Interviewer: What surface of the target does the binder cover?

Designer: A patch of strands and adjoining loops on a cupin domain-containing protein from Hyphomicrobiales, where hydrophobic side chains lie among acidic and basic ones. The binder is an antibody Fv.

Interviewer: The target sequence is: MPRRDAGRSIALEEIKWRTWNDRIRGSVPGVSWGSLFTVEEAPGMGLVEIAPGCELPKHHHTPSEVYCVLRGTGTVRIYNKAHDLAPGTTVYIPSNSTHVTINTGDTPLLILYTFPHAAFAEVDYVIDA

The starting Fv is: VH: EVKLEESGGGLVQPGGSMKLSCAASGFNFKNYWFDWVRQSPEKGLEWVAEIVDLGDGDAIHYAESVKGRFTVSRDDSKSSVYLQMNSLRAEDTGIYYCSGVNFHYWGQGTLVTVSA VL: QVVLTQSPGIMSASPGEKVTITCSASSSVEKMYWFQQKPGTSPKLWIYSTSNLKSGVPARFRGSGSGTSYSLTISRMEAEDAATYYCQQEEDYIFTFGGGTKLEIK

Computed backbone of the complex, before any changes:
């Protein structure tokens, strides 16, 4: 009998948080992230947390992305338009669109980010100058 | 922690020119975008211009009332935003504010008086 | 260009009174922003994206509305709420402000 994949679950307490790094600057102050599901197994999902007054620097990537804000407030600029972030806000980030996410609040900004399912793709974050 | 400080205001005659500066500190300037907003007793708050660094150039927008007369620019190496104002009119009189990141941050403003 | 009309232009309220300031748009807008300004100071973002309070804004403030009709409400007026309030919107990268509402304490 073939064994069926029964799925899996991940609690927030189980997240392995990493410092967010870019290829130009190394570790980015006040930004942590953790993977939930990879794009190979599911729609890719992870969490990013941005400390007050910090930002996830300007970048782009080929896969489109959706944010869902879990906690905190801030703003994301996608190309030339700013979008406000508050708990429950969802944001669509088109393919290859330069975006920067800034915590303009006084509490941590926690965002669930997602990418489309892909057979072999790793999301390549291209850091913009 | 984030600080914006305008300078360059003063008295100028109609038809004259003036350049305003906005010095920014306390953040990574190149990741941020900026707007100029002016205020007068007659018109209240009036948005003037926006500049956004896209990575491969700038996106710039102007209010219709200043288009063709005002030029916004930025210099990342000096962490500064500029507003070049030409062909000034009496109705351009007001306090000019530099604002950043979708109006979350504001400077104290600089007064521009356009009077004969 | 979207014209924002605020009402009233000036009002007074006693401590504890409910206050409502309105902002009418000349055409439908997706979101409304509110700024508070006290004499001799810069405007402060107060409410963004129609209903979200900026960090540090007291919970007695509320923003609401859609389409062409938006409002800022204070459930119980306090002396520190006396200020001028401006609404603002963006359409096609052009920002416009309302004329302001001066709120005074009685």
């Amino acid at each position: 009998m073939p064994r069926r994949d029964a799925g899996r679950s991940i609690a927030l307490e189980e997240i392995k948080w990493r410092t967010w790094n870019d290829r130009i600057r190394g570790s980015v102050p006040g930004v942590s992230w953790g993977s939930l599901f990879t794009v190979e197994e599911a729609p890719g999902m992870g969490l990013v947390e941005i400390a007050p007054g910090c930002e996830l620097p300007k970048h782009h990537h080929t896969p489109s992305e959706v944010y869902c804000v879990l906690r905190g407030t801030g703003t994301v600029r996608i190309y030339n338009k700013a979008h406000d972030l508050a708990p429950g806000t969802t944001v669509y980030i088109p393919s290859n669109s330069t975006h920067v996410t800034i915590n303009t609040g006084d509490t941590p900004l926690l965002i669930l980010y997602t990418f489309p399912h892909a057979a072999f793709a790793e999301v390549d974050y291209v850091i913009d100058a | 922690e984030v600080k914006l400080e305008e300078s360059g205001g003063g008295l100028v005659q109609p038809g004259g020119s003036m350049k305003l500066s906005c010095a920014a500190s306390g953040f990574n300037f190149k990741n941020y975008w900026f707007d100029w907003v002016r205020q007068s007793p007659e018109k209240g708050l009036e948005w003037v211009a926006e500049i956004v660094d896209l990575g491969d150039g700038d996106a710039i927008h102007y209010a219709e009332s200043v288009k063709g007369r005002f030029t916004v620019s930025r210099d990342d190496s000096k962490s500064s935003v500029y507003l070049q104002m030409n062909s000034l009119r009496a109705e351009d009189t007001g306090i000019y504010y530099c604002s950043g990141v979708n109006f979350h941050y504001w400077g104290q403003g600089t007064l521009v008086t356009v009077s004969a | 260009q979207v014209v924002l009309t605020q009402s009233p232009g000036i009002m007074s309220a006693s401590p504890g009174e409910k206050v409502t300031i309105t902002c009418s748009a000349s055409s439908s807008v997706e979101k409304m922003y509110w700024f508070q300004q006290k004499p001799g100071t810069s405007p402060k973002l107060w409410i963004y994206s129609t209903s979200n309070l900026k960090s540090g804004v007291p919970a007695r403030f509320r923003g609401s509305g859609s389409g062409t009709s938006y409002s800022l409400t204070i459930s119980r007026m306090e002396a520190e709420d006396a200020a001028t309030y401006y609404c603002q919107q963006e359409e096609d990268y052009i920002f416009t402000f309302g004329g302001g509402t001066k709120l005074e304490i009685k």

How should we read the comparisons?

Designer: Every structure, gain, loss and neutral effect here is a computational estimate, not a measurement. Each candidate is compared with the parent, the best design so far. Binder residues carry HC or LC, for heavy or light chain, and target residues have no prefix. Numbering is sequential along each chain.

Interviewer: What does HC D53N + LC S49T do?

Designer: It is predicted to be neutral, so the parent stays. In CDR-H2, HC N53 replaces a salt bridge to K58 with a hydrogen bond. In CDR-L2, LC T49 only grazes D84, where serine packs, while HC H104 gains a hydrogen bond to D84. These shifts may offset one another.

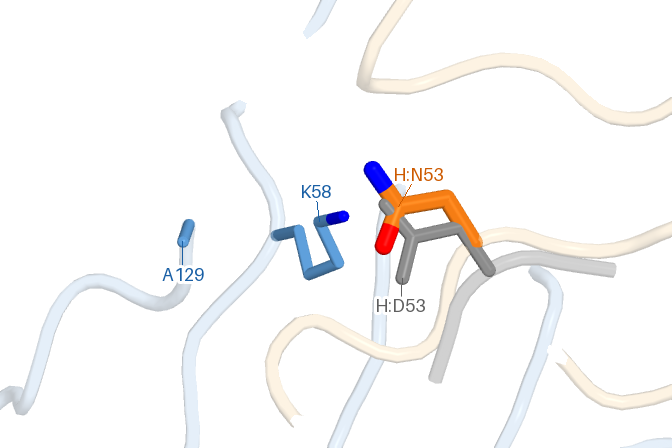
HC D53N near K58 and A129, with the old side chain gray, the new one orange and target residues blue. Throughout, dashed lines are the polar contacts of just the one model drawn; some don't hold up in repeat predictions, and the text doesn't count them.

Interviewer: And HC Y105G + LC Y33F + LC N52V?

Designer: Predicted affinity falls. No reliable pose emerges, so only the parent's contacts offer clues. Glycine removes the HC Y105 ring that rests on T104, and phenylalanine lacks the hydroxyl with which LC Y33 can hydrogen-bond to D84. Either might matter more than the faint contact of LC N52 with A86.

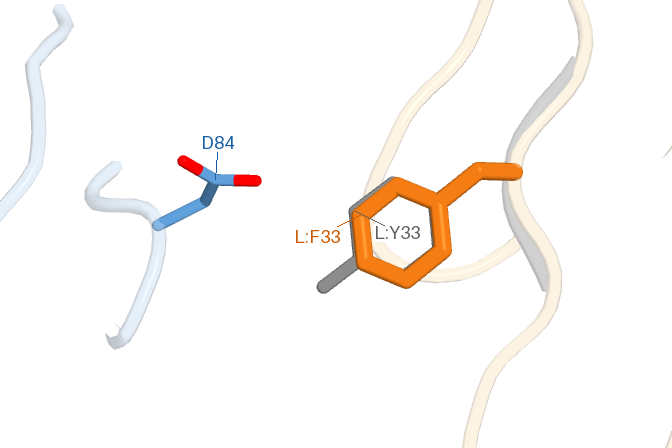
LC Y33F beside target D84.

Interviewer: How does HC A59V + LC Y93R fare?

Designer: Predicted affinity is essentially unchanged, and neither change is kept. HC 59 skims N80 either way. In CDR-L3, LC Y93 hydrogen-bonds to N80; arginine bonds to that residue's backbone and also lies against K81. The salt bridge from LC E90 to K81 disappears, possibly cancelling any benefit.

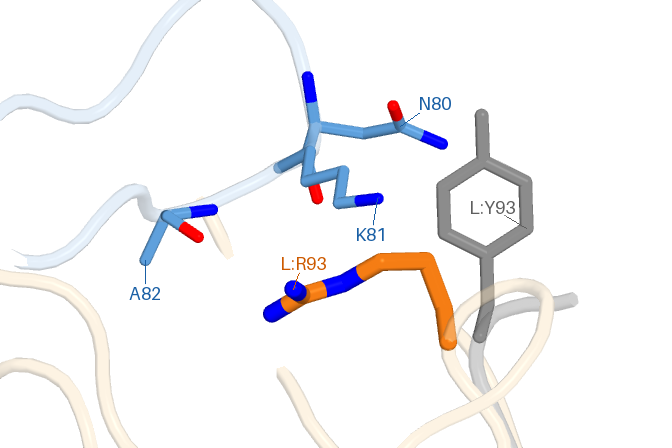
LC Y93R with target N80, K81 and A82.

Interviewer: What about HC W33M + HC L54Y + LC K54G?

Designer: A large predicted loss, with no dependable model of the complex. In the parent, HC W33 of CDR-H1 spans T75, R77, A82 and I102, a surface that slender methionine probably covers poorly. But HC L54 also meets Y79 and N80, and LC K54 bonds to the T104 backbone, so the blame cannot be assigned.

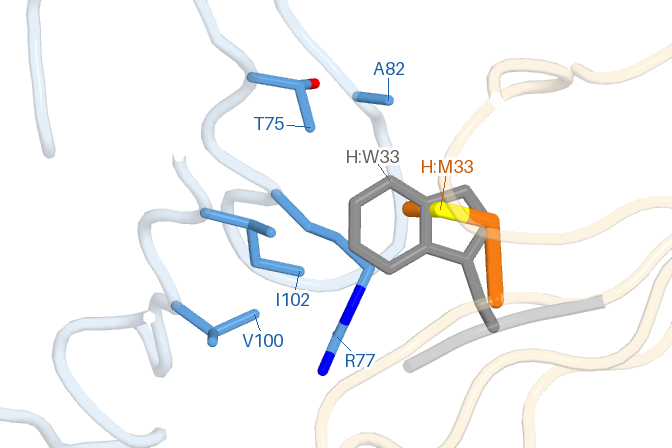
HC W33M laid onto the parent's pose, with target T75, R77, A82 and I102.

Interviewer: What happens with HC N31D + LC S49N?

Designer: Predicted affinity rises, and this becomes the parent. In CDR-H1, HC D31 keeps asparagine's packing and its bond to the K58 backbone. It gains a salt bridge to R25, though a hydrogen bond to E55 gives way to neighbouring negative charges. LC N49 hydrogen-bonds to the D84 backbone, where serine only packs, and HC H104 also engages D84. The new polar contacts plausibly outweigh the repulsion.

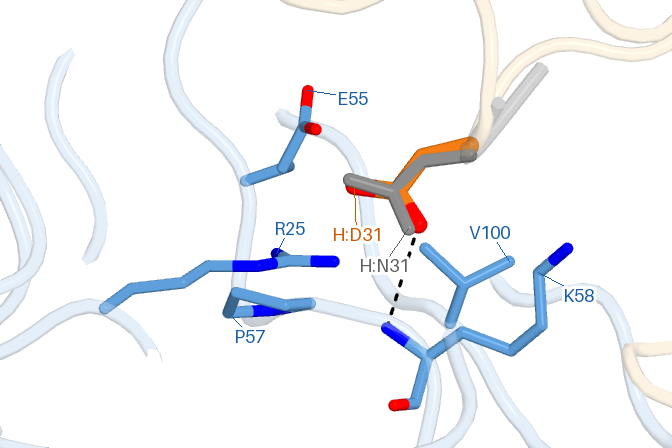
HC N31D among target R25, E55, P57, K58 and V100.

Interviewer: And HC G55L + HC V101Y + HC N102I?

Designer: The set is predicted to be strongly deleterious, and its pose is uncertain. In the parent's CDR-H3, HC V101 nestles against T75, I102 and T104, while HC N102 hydrogen-bonds to D84. Tyrosine may crowd the first site, and isoleucine's side chain cannot make that bond. Leucine adds bulk where HC G55 just brushes K58 and A129.

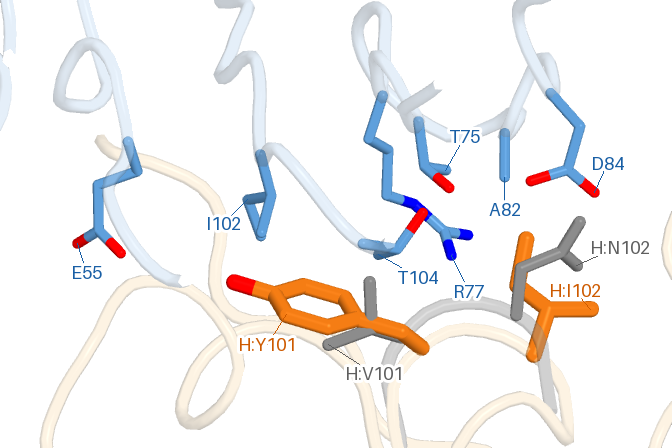
HC V101Y + HC N102I laid onto the parent's pose, with target T75, A82, D84, I102 and T104.

Interviewer: What comes of HC D53R + LC Y33M?

Designer: The predicted effect is negative. The binder adopts a different pose, with HC R53 bonding to T38 in place of aspartate's bridge to K58. LC M33 finds no stable partner, whereas tyrosine holds D84. Reversing the charge beside K58 and releasing D84 could each unsettle the original arrangement.

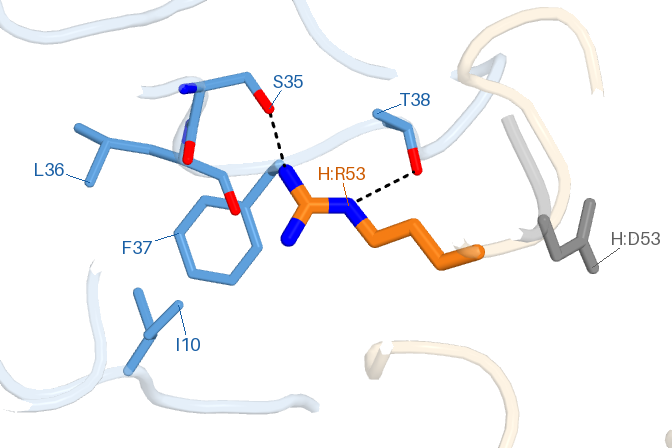
HC D53R, with the parent laid onto the new pose, near target I10, S35, L36, F37 and T38.

Interviewer: How about HC Y32N + HC Y105R + LC Y33D?

Designer: Predicted affinity falls sharply. The HC tyrosines rest on I102 and T104, respectively, but their replacements hardly reach the target. LC D33 puts a negative charge beside D84, where tyrosine offers a hydrogen bond. Lost packing and repulsion probably both contribute.

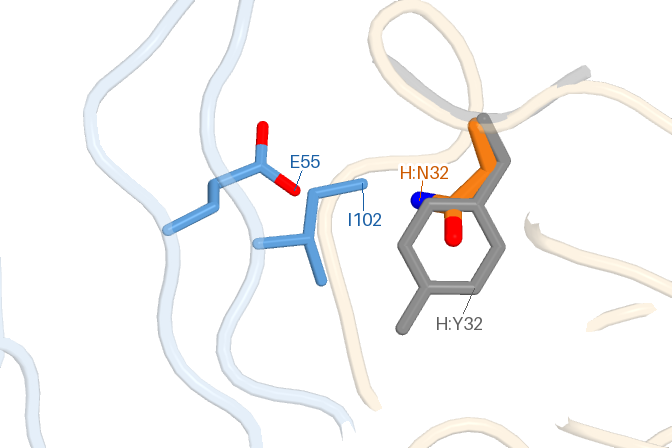
HC Y32N near target E55 and I102.

Interviewer: What does HC N28L + LC Y48F give?

Designer: A predicted gain, and both changes carry forward. In CDR-H1, HC L28 lies against R25 and E55, where asparagine only grazes E55. The framework residue LC F48 meets T73, D84 and A86, against D84 alone for the parent's tyrosine. Broader packing may explain the result, even though HC D31 loses its bridge to R25.

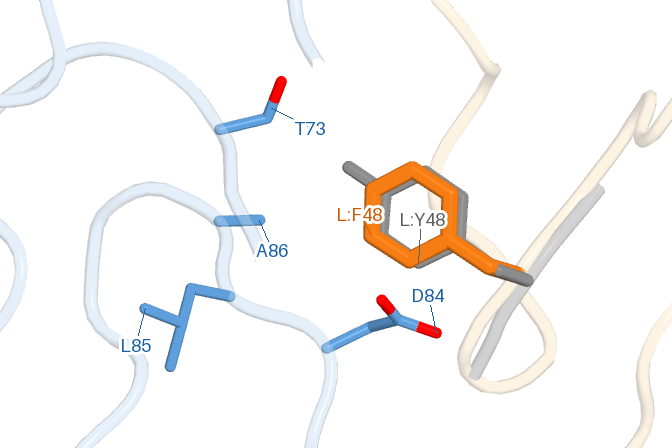
LC Y48F with target T73, D84, L85 and A86.

Interviewer: And LC N52V + LC S55R?

Designer: This pair is predicted to be deleterious. In CDR-L2, LC V52 sits closer against A86, and LC R55 trades serine's hydrogen bond to D106 for a salt bridge. HC D31 also regains R25. LC K54 loses its bond to the T104 backbone, but overall the contacts do not clearly explain the loss.

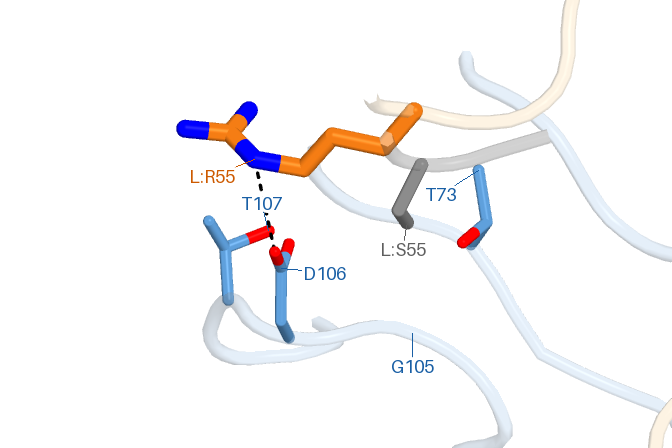
LC S55R near target T73, G105, D106 and T107.

Interviewer: What is the effect of HC F27Y + HC Y105F + LC F48Y?

Designer: The predicted effect is strongly negative. Restoring LC Y48 gives up T73 and A86, HC 27 shifts from C54 to P29, and HC V101 loses T75. HC F105 still rests on T104. This fits a preference for phenylalanine at LC 48, without isolating it.

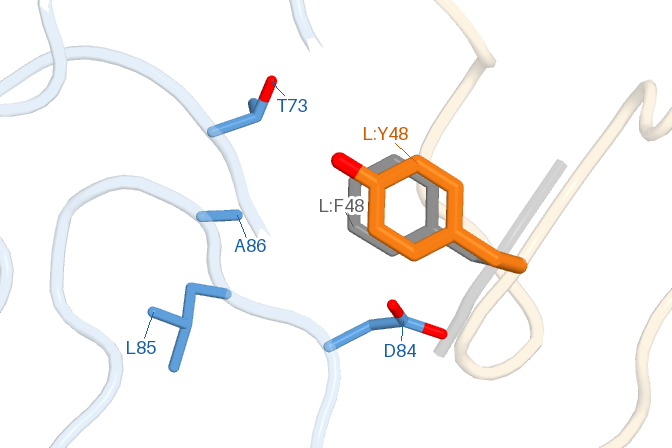
LC F48Y with target T73, D84, L85 and A86.

Interviewer: How does HC D31P + LC F48W fare?

Designer: Predicted affinity falls steeply, and no trustworthy pose results. Proline may distort the loop where HC D31 bonds to the K58 backbone, and tryptophan may be too large for the space LC F48 fills beside T73, D84 and A86.

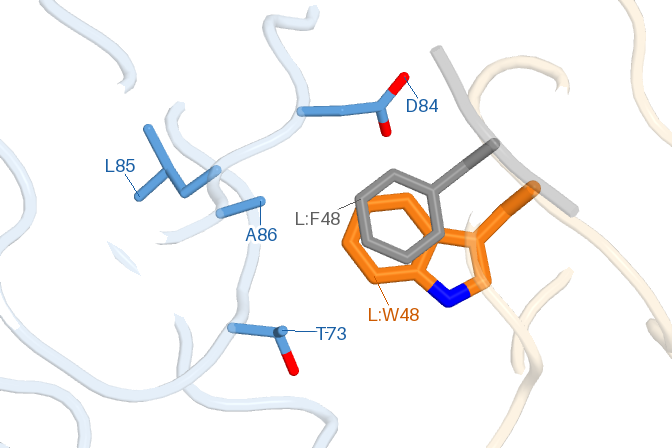
LC F48W near target T73, D84, L85 and A86.

Interviewer: What about HC K30S + HC N102Y + HC Y105N?

Designer: It brings a large predicted loss. HC S30 makes a backbone hydrogen bond to K58, which the parent's lysine scarcely contacts. However, HC Y102 leans on D84 without asparagine's hydrogen bond, and HC N105 abandons tyrosine's contact with T104. HC V101 and HC H104 also lose some packing, suggesting that CDR-H3 fits less well.

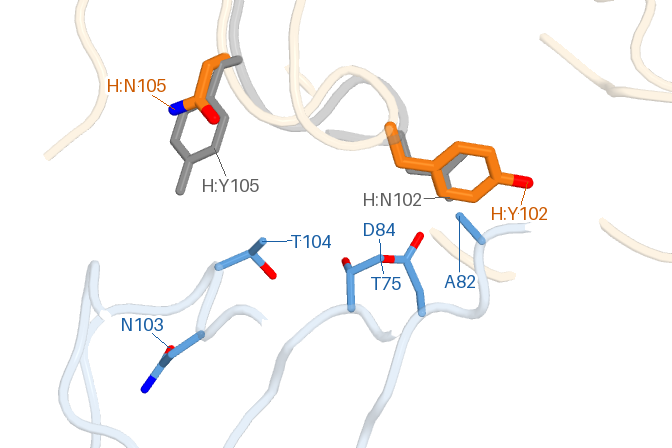
HC N102Y + HC Y105N with target T75, A82, D84, N103 and T104.

Interviewer: And HC L28Y + HC V52D + LC Y93K?

Designer: The combination is predicted to be beneficial and becomes the parent. HC Y28 keeps leucine's contacts with R25 and E55. In CDR-H2, HC D52 adds a salt bridge to R77, where valine only packs. LC K93 stays against N80 and bonds to its backbone, though it sits near the like-charged R77. HC D56 now pairs with K58, and HC D58 bonds to N80. Better charge matching is a plausible cause, but no change is tested alone.

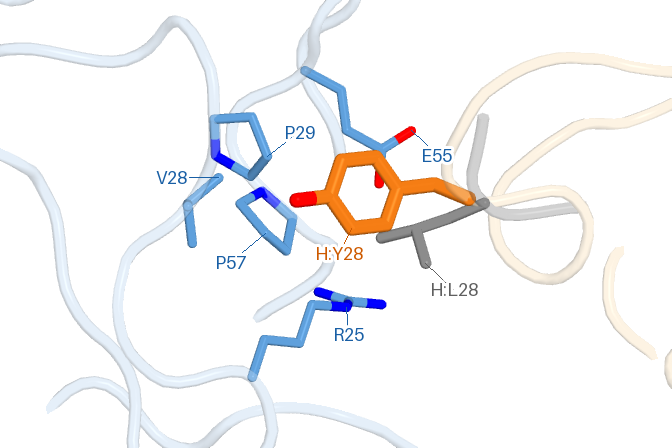
HC L28Y among target R25, V28, P29, E55 and P57.

Interviewer: Which design is best overall?

Designer: The one carrying HC N28Y + HC N31D + HC V52D + LC Y48F + LC S49N + LC Y93K. It shows a large predicted gain over the start, with a confidently modelled interface. Its sequence is: VH: EVKLEESGGGLVQPGGSMKLSCAASGFYFKDYWFDWVRQSPEKGLEWVAEIDDLGDGDAIHYAESVKGRFTVSRDDSKSSVYLQMNSLRAEDTGIYYCSGVNFHYWGQGTLVTVSA VL: QVVLTQSPGIMSASPGEKVTITCSASSSVEKMYWFQQKPGTSPKLWIFNTSNLKSGVPARFRGSGSGTSYSLTISRMEAEDAATYYCQQEEDKIFTFGGGTKLEIK

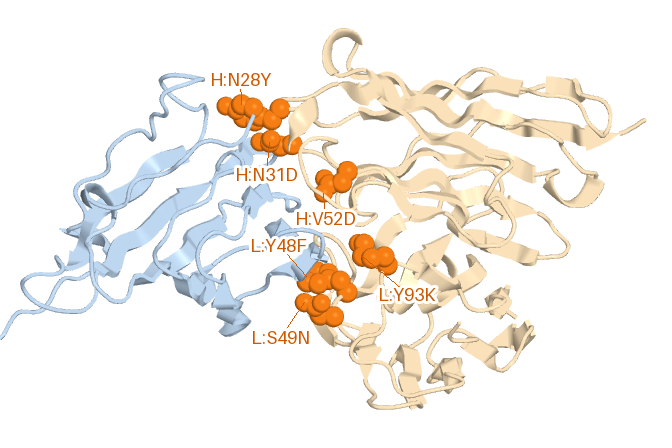
The final complex, with the target pale blue, the binder pale orange and side chains that differ from the start as orange spheres.

Interviewer: What does this target want from a binder?

Designer: The predictions favor aromatic and compact hydrophobic side chains over T75, I102 and T104, supplied by HC Y32, HC W33, HC V101 and HC Y105. They also favor a large side chain at HC 28 against R25 and E55, and phenylalanine at LC 48 beside T73 and A86.

Acids suit the basic residues, with HC D31 facing R25, HC D52 facing R77, and HC D53 and HC D56 facing K58, although asparagine appears tolerable at HC 53. D84 is best served by hydrogen-bond partners: HC N102, HC H104, LC Y33 and, for its backbone, LC N49. Beside N80, LC 93 accepts tyrosine, arginine or lysine.

Because the changes come in groups, each preference is an inference. Still, the predictions argue against stripping the central aromatics, enlarging HC 101, HC 102 or LC 48, placing proline at HC 31, or putting a positive charge at HC 53 or a negative one at LC 33. An added salt bridge does not guarantee a predicted gain, so they favor building new contacts while preserving the central packing and the hydrogen bonds around D84.